Q: What surface of the target does the binder cover?

A: The target is a lipocalin-like protein from Epilithonimonas, possibly one domain of it, and the site spans strands, loops and a little helix. Every structure and binding outcome here is computed, not measured.

Q: The target sequence is MIKFLKKIFSSRNVIVEQSLLGNWKAIEFNDQKIEKVGFIDVNLNFQKEFVEIDTKLNSFGGLVETNSSGNWNLFGSILKTNFGESSAQSEVQFLDSNTIIFTPDPFFNSETVPFSKYVRDQN

The starting minibinder is MLKYKKGEKLKVKLFAEKVEGGFYEAYAEIYDENGNLLYTMEPAETKDPEKFYDLIKSILQKFGFKLIDEVNVPDEDYEIYLQKLN

Here is the predicted structure of the unmutated complex.
Amino acid sequence: MIKFLKKIFSSRNVIVEQSLLGNWKAIEFNDQKIEKVGFIDVNLNFQKEFVEIDTKLNSFGGLVETNSSGNWNLFGSILKTNFGESSAQSEVQFLDSNTIIFTPDPFFNSETVPFSKYVRDQN
Amino acid sequence: MLKYKKGEKLKVKLFAEKVEGGFYEAYAEIYDENGNLLYTMEPAETKDPEKFYDLIKSILQKFGFKLIDEVNVPDEDYEIYLQKLN
Repeated sequence: MIKFLKKIFSSRNVIVEQSLLGNWKAIEFNDQKIEKVGFIDVNLNFQKEFVEIDTKLNSFGGLVETNSSGNWNLFGSILKTNFGESSAQSEVQFLDSNTIIFTPDPFFNSETVPFSKYVRDQN
Repeated sequence: MLKYKKGEKLKVKLFAEKVEGGFYEAYAEIYDENGNLLYTMEPAETKDPEKFYDLIKSILQKFGFKLIDEVNVPDEDYEIYLQKLN
């Protein structure tokens, strides 16, 4: 019984790093769908030793596109990210293999984006 | 496209109108310093216009626009002024 419970606790708190790898597109910040906000695109790309974020202000006639790289570390379900001026400690939850929730968002201010949802980007 | 320059300024008008059920319809209009409208978002539903305003502000700040002024205008609308520092 104790062995069984210990196994359940262990598997419940572990996110496999390999599942996080790849490109992810933001679809929700807090209670707002990114599609409805409309003027931004936000993409995360997790690689083995670094994470990139690419952000665009779409309707500014190409006014702004930024790219930042950072470090990340995953322990259980806790993701730590550091993009220099931004850092976060986020709870990671997979809704399925292609849909992930961060609490808070790993890049934006945690007071401003306490919840974000991303989908795996097919391209 | 490198139209993006240090020193470029934005004015953002933020609107919220109370609707049924304790919700607001909120949106933003984004202008350049010459008064040209760059973008109008579709109205979004929120229970908390101040958190919506903070989200818009935070997004723009992550693109390197520093808040330089903010102004309350009549009817709970809000204007913020930002400038690109880098």

The first candidate changes binder helix residues: L to Y at position 55, K to V at 62 and F to R at 63. Does that help or hurt?

A: The start has no reliable pose, so their original contacts are unknown. The mutations are predicted to hurt, and no pose emerges to explain why.

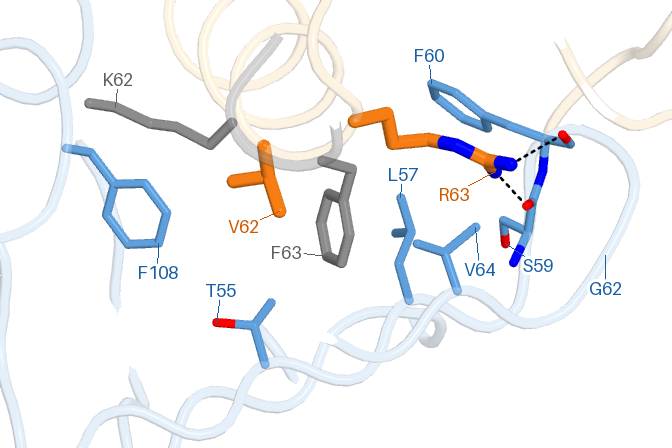
Mutations at 62 and 63 near target L57, V64 and F108, with old side chains gray, new ones orange and target residues blue. In every panel, a dashed line is a polar contact in that particular model; only those that persist from model to model count as bonds in the text.

Q: In which direction do M to E at position 41, P to K at 43, T to V at 46 and F to T at 63 push binding?

A: Nowhere much, in the prediction. E41 meets target F39 and S59, V46 meets target Q32, and T63 lies against target V64, E65 and T66, while K43 finds no steady partner. The start remains the baseline.

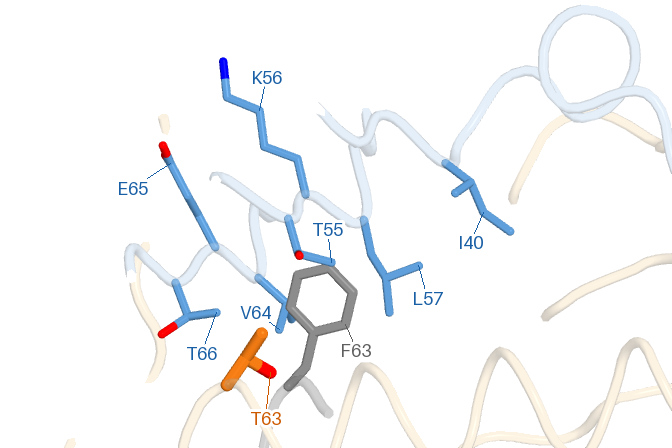
F to T at position 63, near target V64, E65 and T66.

Q: Is complex formation favoured by E to K at position 29, Y to K at 39 and E to N at 45, all in strands?

A: Disfavoured, in the model. With no trustworthy pose before or after, the cause is unclear.

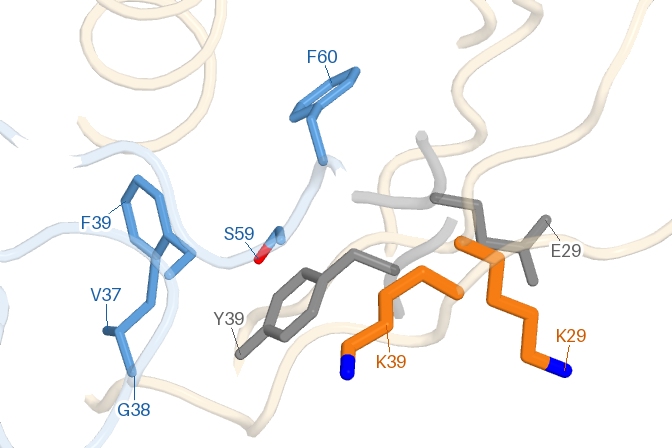
Lysines at 29 and 39, near target F39 and F60.

Q: Do L to F at position 55 and F to Q at 63 help or hurt?

A: They hurt predicted binding. The pose is still unresolved, and neither mutation can be singled out.

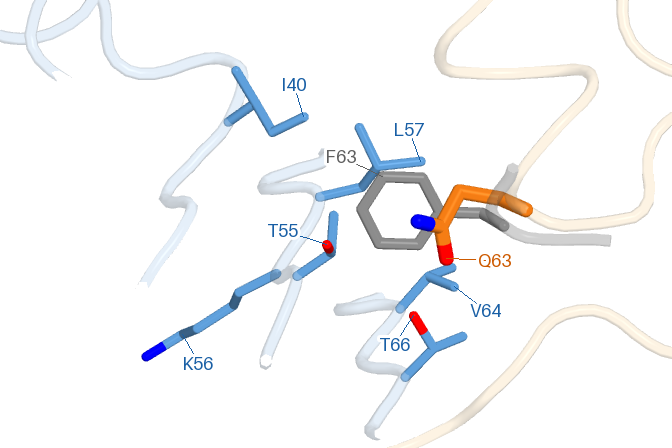
F to Q at position 63, near target L57 and V64.

Q: Which way does binding move with M to Q at position 41, F to Y at 52, S to A at 58 and F to L at 63?

A: Upward, as predicted, and this becomes the baseline. Q41 hydrogen-bonds to the backbone of target V37, Y52 meets target Q32 and V37, and A58 meets target F108 and N109. Binder L63 nestles against target L57, F60, G62 and V64. Leucine plausibly suits that nonpolar patch, though the mutations share the credit.

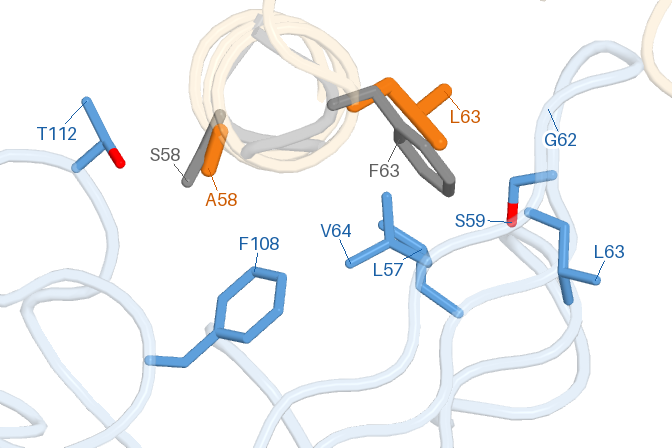
Mutations at 58 and 63 near target L57, V64 and F108, with the old binder laid onto the new pose.

Q: Next come I to L at position 30, which touches target F60, and L to F at 55, which touches target F29, Q32 and V37. Is complex formation favoured?

A: Favoured, by prediction, and both carry forward. L30 keeps its partner, while F55 meets target F29, Q32, F39 and I40, probably filling that largely hydrophobic area better. The same phenylalanine appeared in a losing candidate, so context seems to matter. Binder A28 also gains target F60, and Q41 now hydrogen-bonds to target S59.

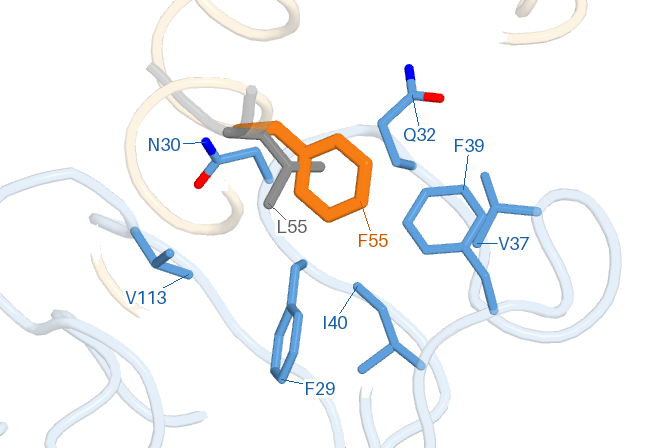
L to F at position 55, near target F29, F39 and I40.

Q: What about Q to M at position 41, A to S at 58 and K to N at 62? Besides those Q41 and A58 contacts, K62 lies along target L57 and F108 and hydrogen-bonds to the latter's backbone.

A: They hurt badly in the prediction, and the pose becomes unreliable. Methionine cannot replace glutamine's side-chain hydrogen bond, and asparagine probably lacks lysine's reach.

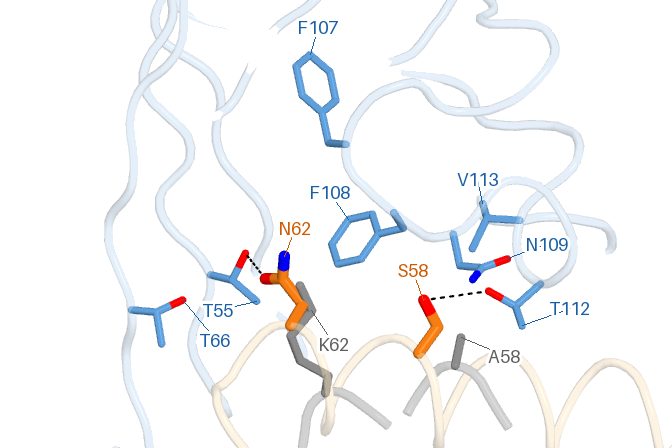
Mutations at 58 and 62, near target F108 and N109.

Q: Where do F to M at position 55, beside target F29 and F39, and K to S at 62, beside target F108, push binding?

A: Steeply downward in the model, with no dependable pose. Losing the ring, the long lysine or both may leave those aromatics poorly covered.

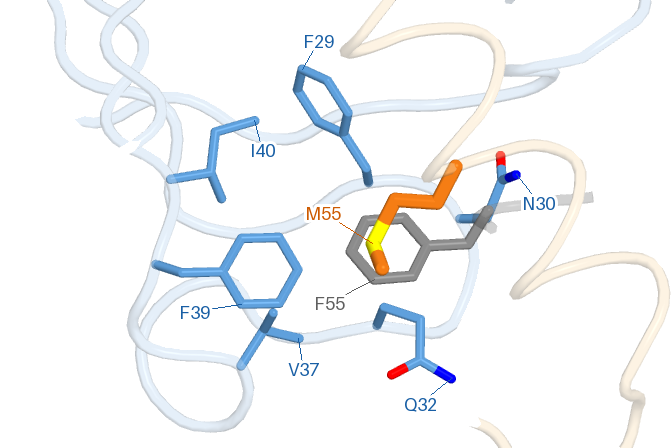
F to M at position 55, near target F29, F39 and I40.

Q: Consider L to I at position 2, which pairs backbones with target G61, and D to L at 54, which touches target T112. Favoured or disfavoured?

A: Favoured computationally, giving a new baseline. I2 keeps the backbone hydrogen bond, and L54 reaches target P114 as well as T112, though A58 loses target N109. A nonpolar side chain likely suits that proline better than a charged one.

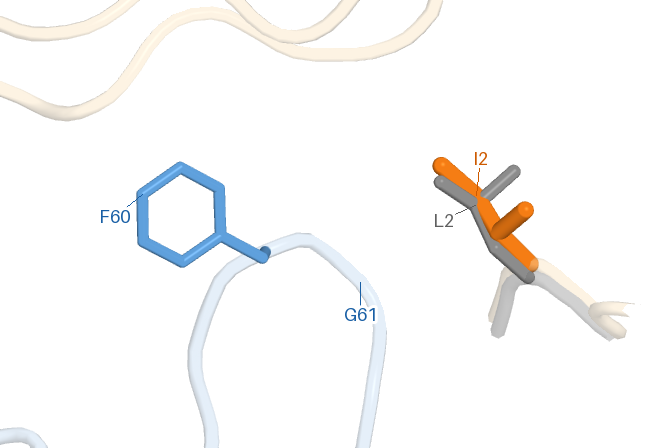
L to I at position 2, near target F60 and G61.

Q: Do A to W at position 28 and I to Q at 56 help or hurt? Both original residues touch target F60.

A: They hurt predicted binding greatly, leaving no convincing pose. Tryptophan may crowd the space for that ring, while glutamine makes its surroundings more polar.

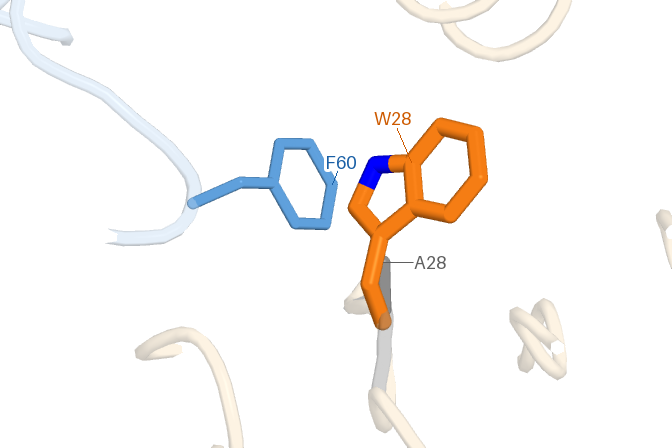
A to W at position 28 near target F60, with the variant laid onto the earlier pose.

Q: Take F to N at position 55, in the patch around target F29, and L to Y at 63, against target L57, F60 and G62. Which way does binding go?

A: Far downward, by prediction, and the pose is uncertain. Asparagine gives up hydrophobic surface, and tyrosine may be too bulky.

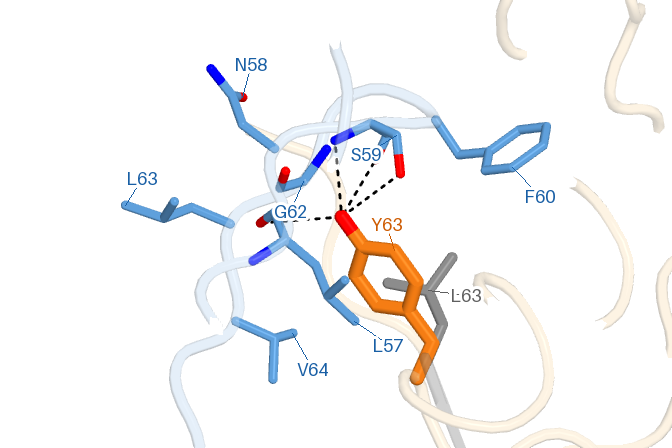
L to Y at position 63, near target L57, F60 and G62.

Q: Is formation favoured by Y to L at position 39, T to S at 46 and L to Y at 60? Binder Y39 and L60 touch target F60, and T46 hydrogen-bonds to target D31.

A: Strongly disfavoured in the model, without a credible pose. Serine keeps a hydroxyl, so the reshaped packing around target F60 is the likelier cause.

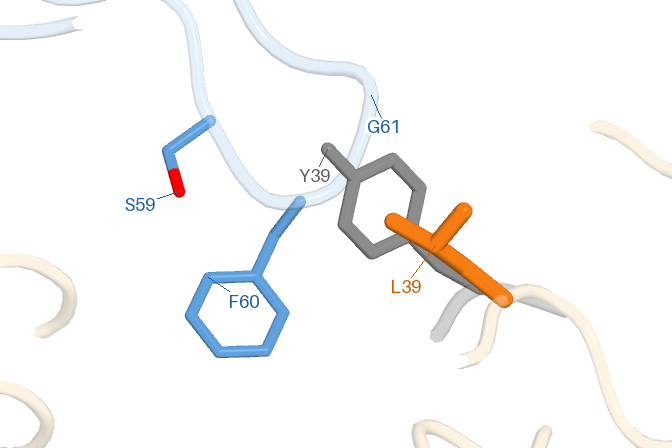
Y to L at position 39 near target F60 and G61, with the variant laid onto the earlier pose.

Q: Do N to K at position 34, E to G at 76 and L to I at 82 help or hurt? None of the three steadily contacts the target.

A: They are predicted to help, and join the baseline. The new residues make no steady contact either. Binder F55 gains target I34, but the contacts do not explain how.

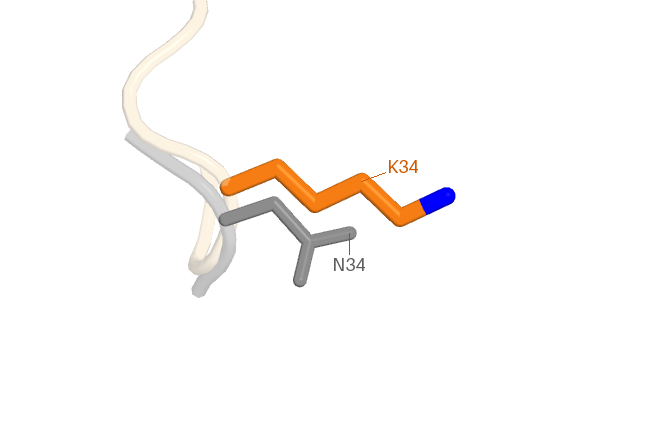
N to K at position 34, with no target residue close enough to draw.

Q: In which direction do L to F at position 54 and I to A at 59 push binding? L54 touches target T112 and P114, and I59 touches target F39, I40, L57 and F60.

A: Sharply downward, as modelled. F54 trades target P114 for V113, and A59 retains only target F39, probably leaving a cavity. Binder T46 and K47 also lose their hydrogen bonds to target D31, with T46 switching to Q32.

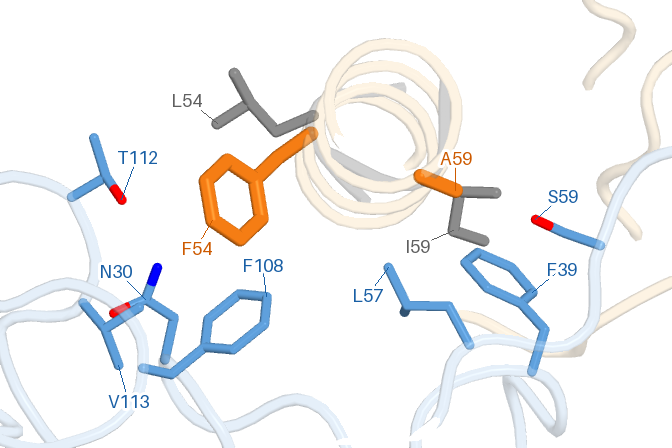
Mutations at 54 and 59 near target F39, L57 and T112, with the old binder laid onto the new pose.

Q: Another candidate has K to Q at position 47, K to N at 57, K to L at 62 and L to P at 63. K47's backbone bonds to target D31, K57 grazes target T112, and both of the others touch target L57. Is formation favoured?

A: Heavily disfavoured in the prediction, with no reliable pose. Proline may distort the helix, and leucine cannot make lysine's side-chain hydrogen bond.

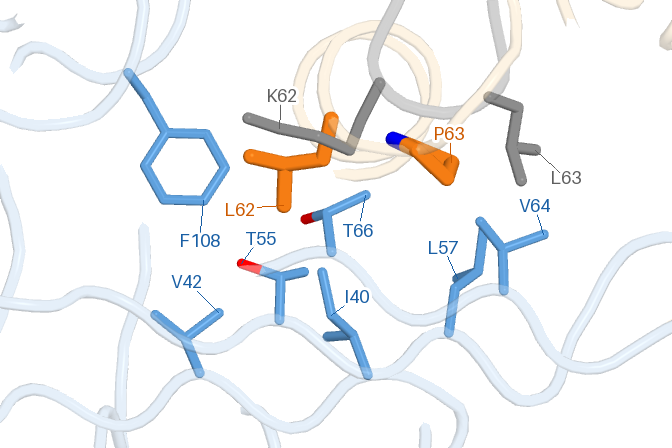
Mutations at 62 and 63, near target L57, V64 and F108.

Q: Do Y to K at position 39, Q to M at 41, F to L at 55 and A to N at 58 help or hurt? The originals meet target F60, S59, F29 and F108, respectively.

A: They hurt predicted binding severely, and the pose is again doubtful. Removing aromatic packing and a hydrogen bond together probably costs too much.

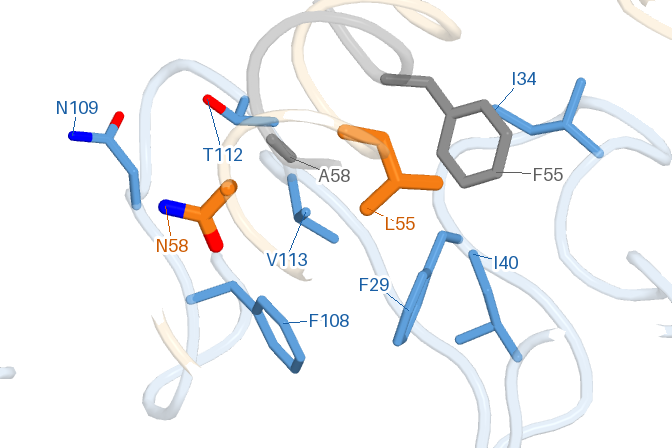
Mutations at 55 and 58, near target F29, I40 and F108.

Q: Where do E to P at position 42 and D to S at 48 push binding? These loop residues only graze target F39 and D31, respectively.

A: Nowhere; predicted binding stays about level, and the baseline stands. P42 has no steady contact and S48 still brushes target D31, suggesting a tolerant rim.

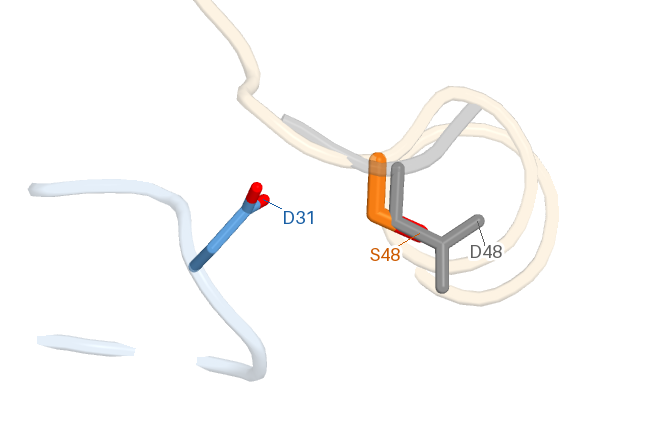
D to S at position 48, near target D31.

Q: Which design is best overall?

A: The baseline completed by K34, G76 and I82, predicted to bind far better than the start, with a confident interface. Its sequence is MIKYKKGEKLKVKLFAEKVEGGFYEAYAELYDEKGNLLYTQEPAETKDPEKYYLFIKAILQKLGFKLIDEVNVPDGDYEIYIQKLN

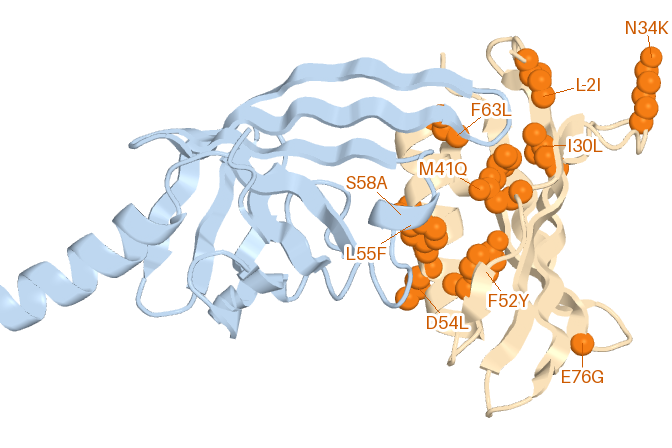
The final complex, with the target pale blue, the binder pale orange and side chains that differ from the start as orange spheres.

Q: What does this target want from a binder?

A: The predictions favour a hydrophobic helix face: aromatic F55 against target F29, F39 and I40, aliphatic I59 and L63 against target L57 and F60, L54 against target P114, and small A58 beside target F108. Binder A28, L30, Y39, I56 and L60 enclose target F60.

Hydrogen bonds border that core, running from binder K62 to target F108's backbone, Q41 to target S59, T46 and K47 to target D31, and I2's backbone to target G61.

Although the mutations always come in groups, the predictions argue against shrinking 55 or 59, replacing K62 or Q41, placing tyrosine or proline at 63, and adding bulk or polarity around target F60.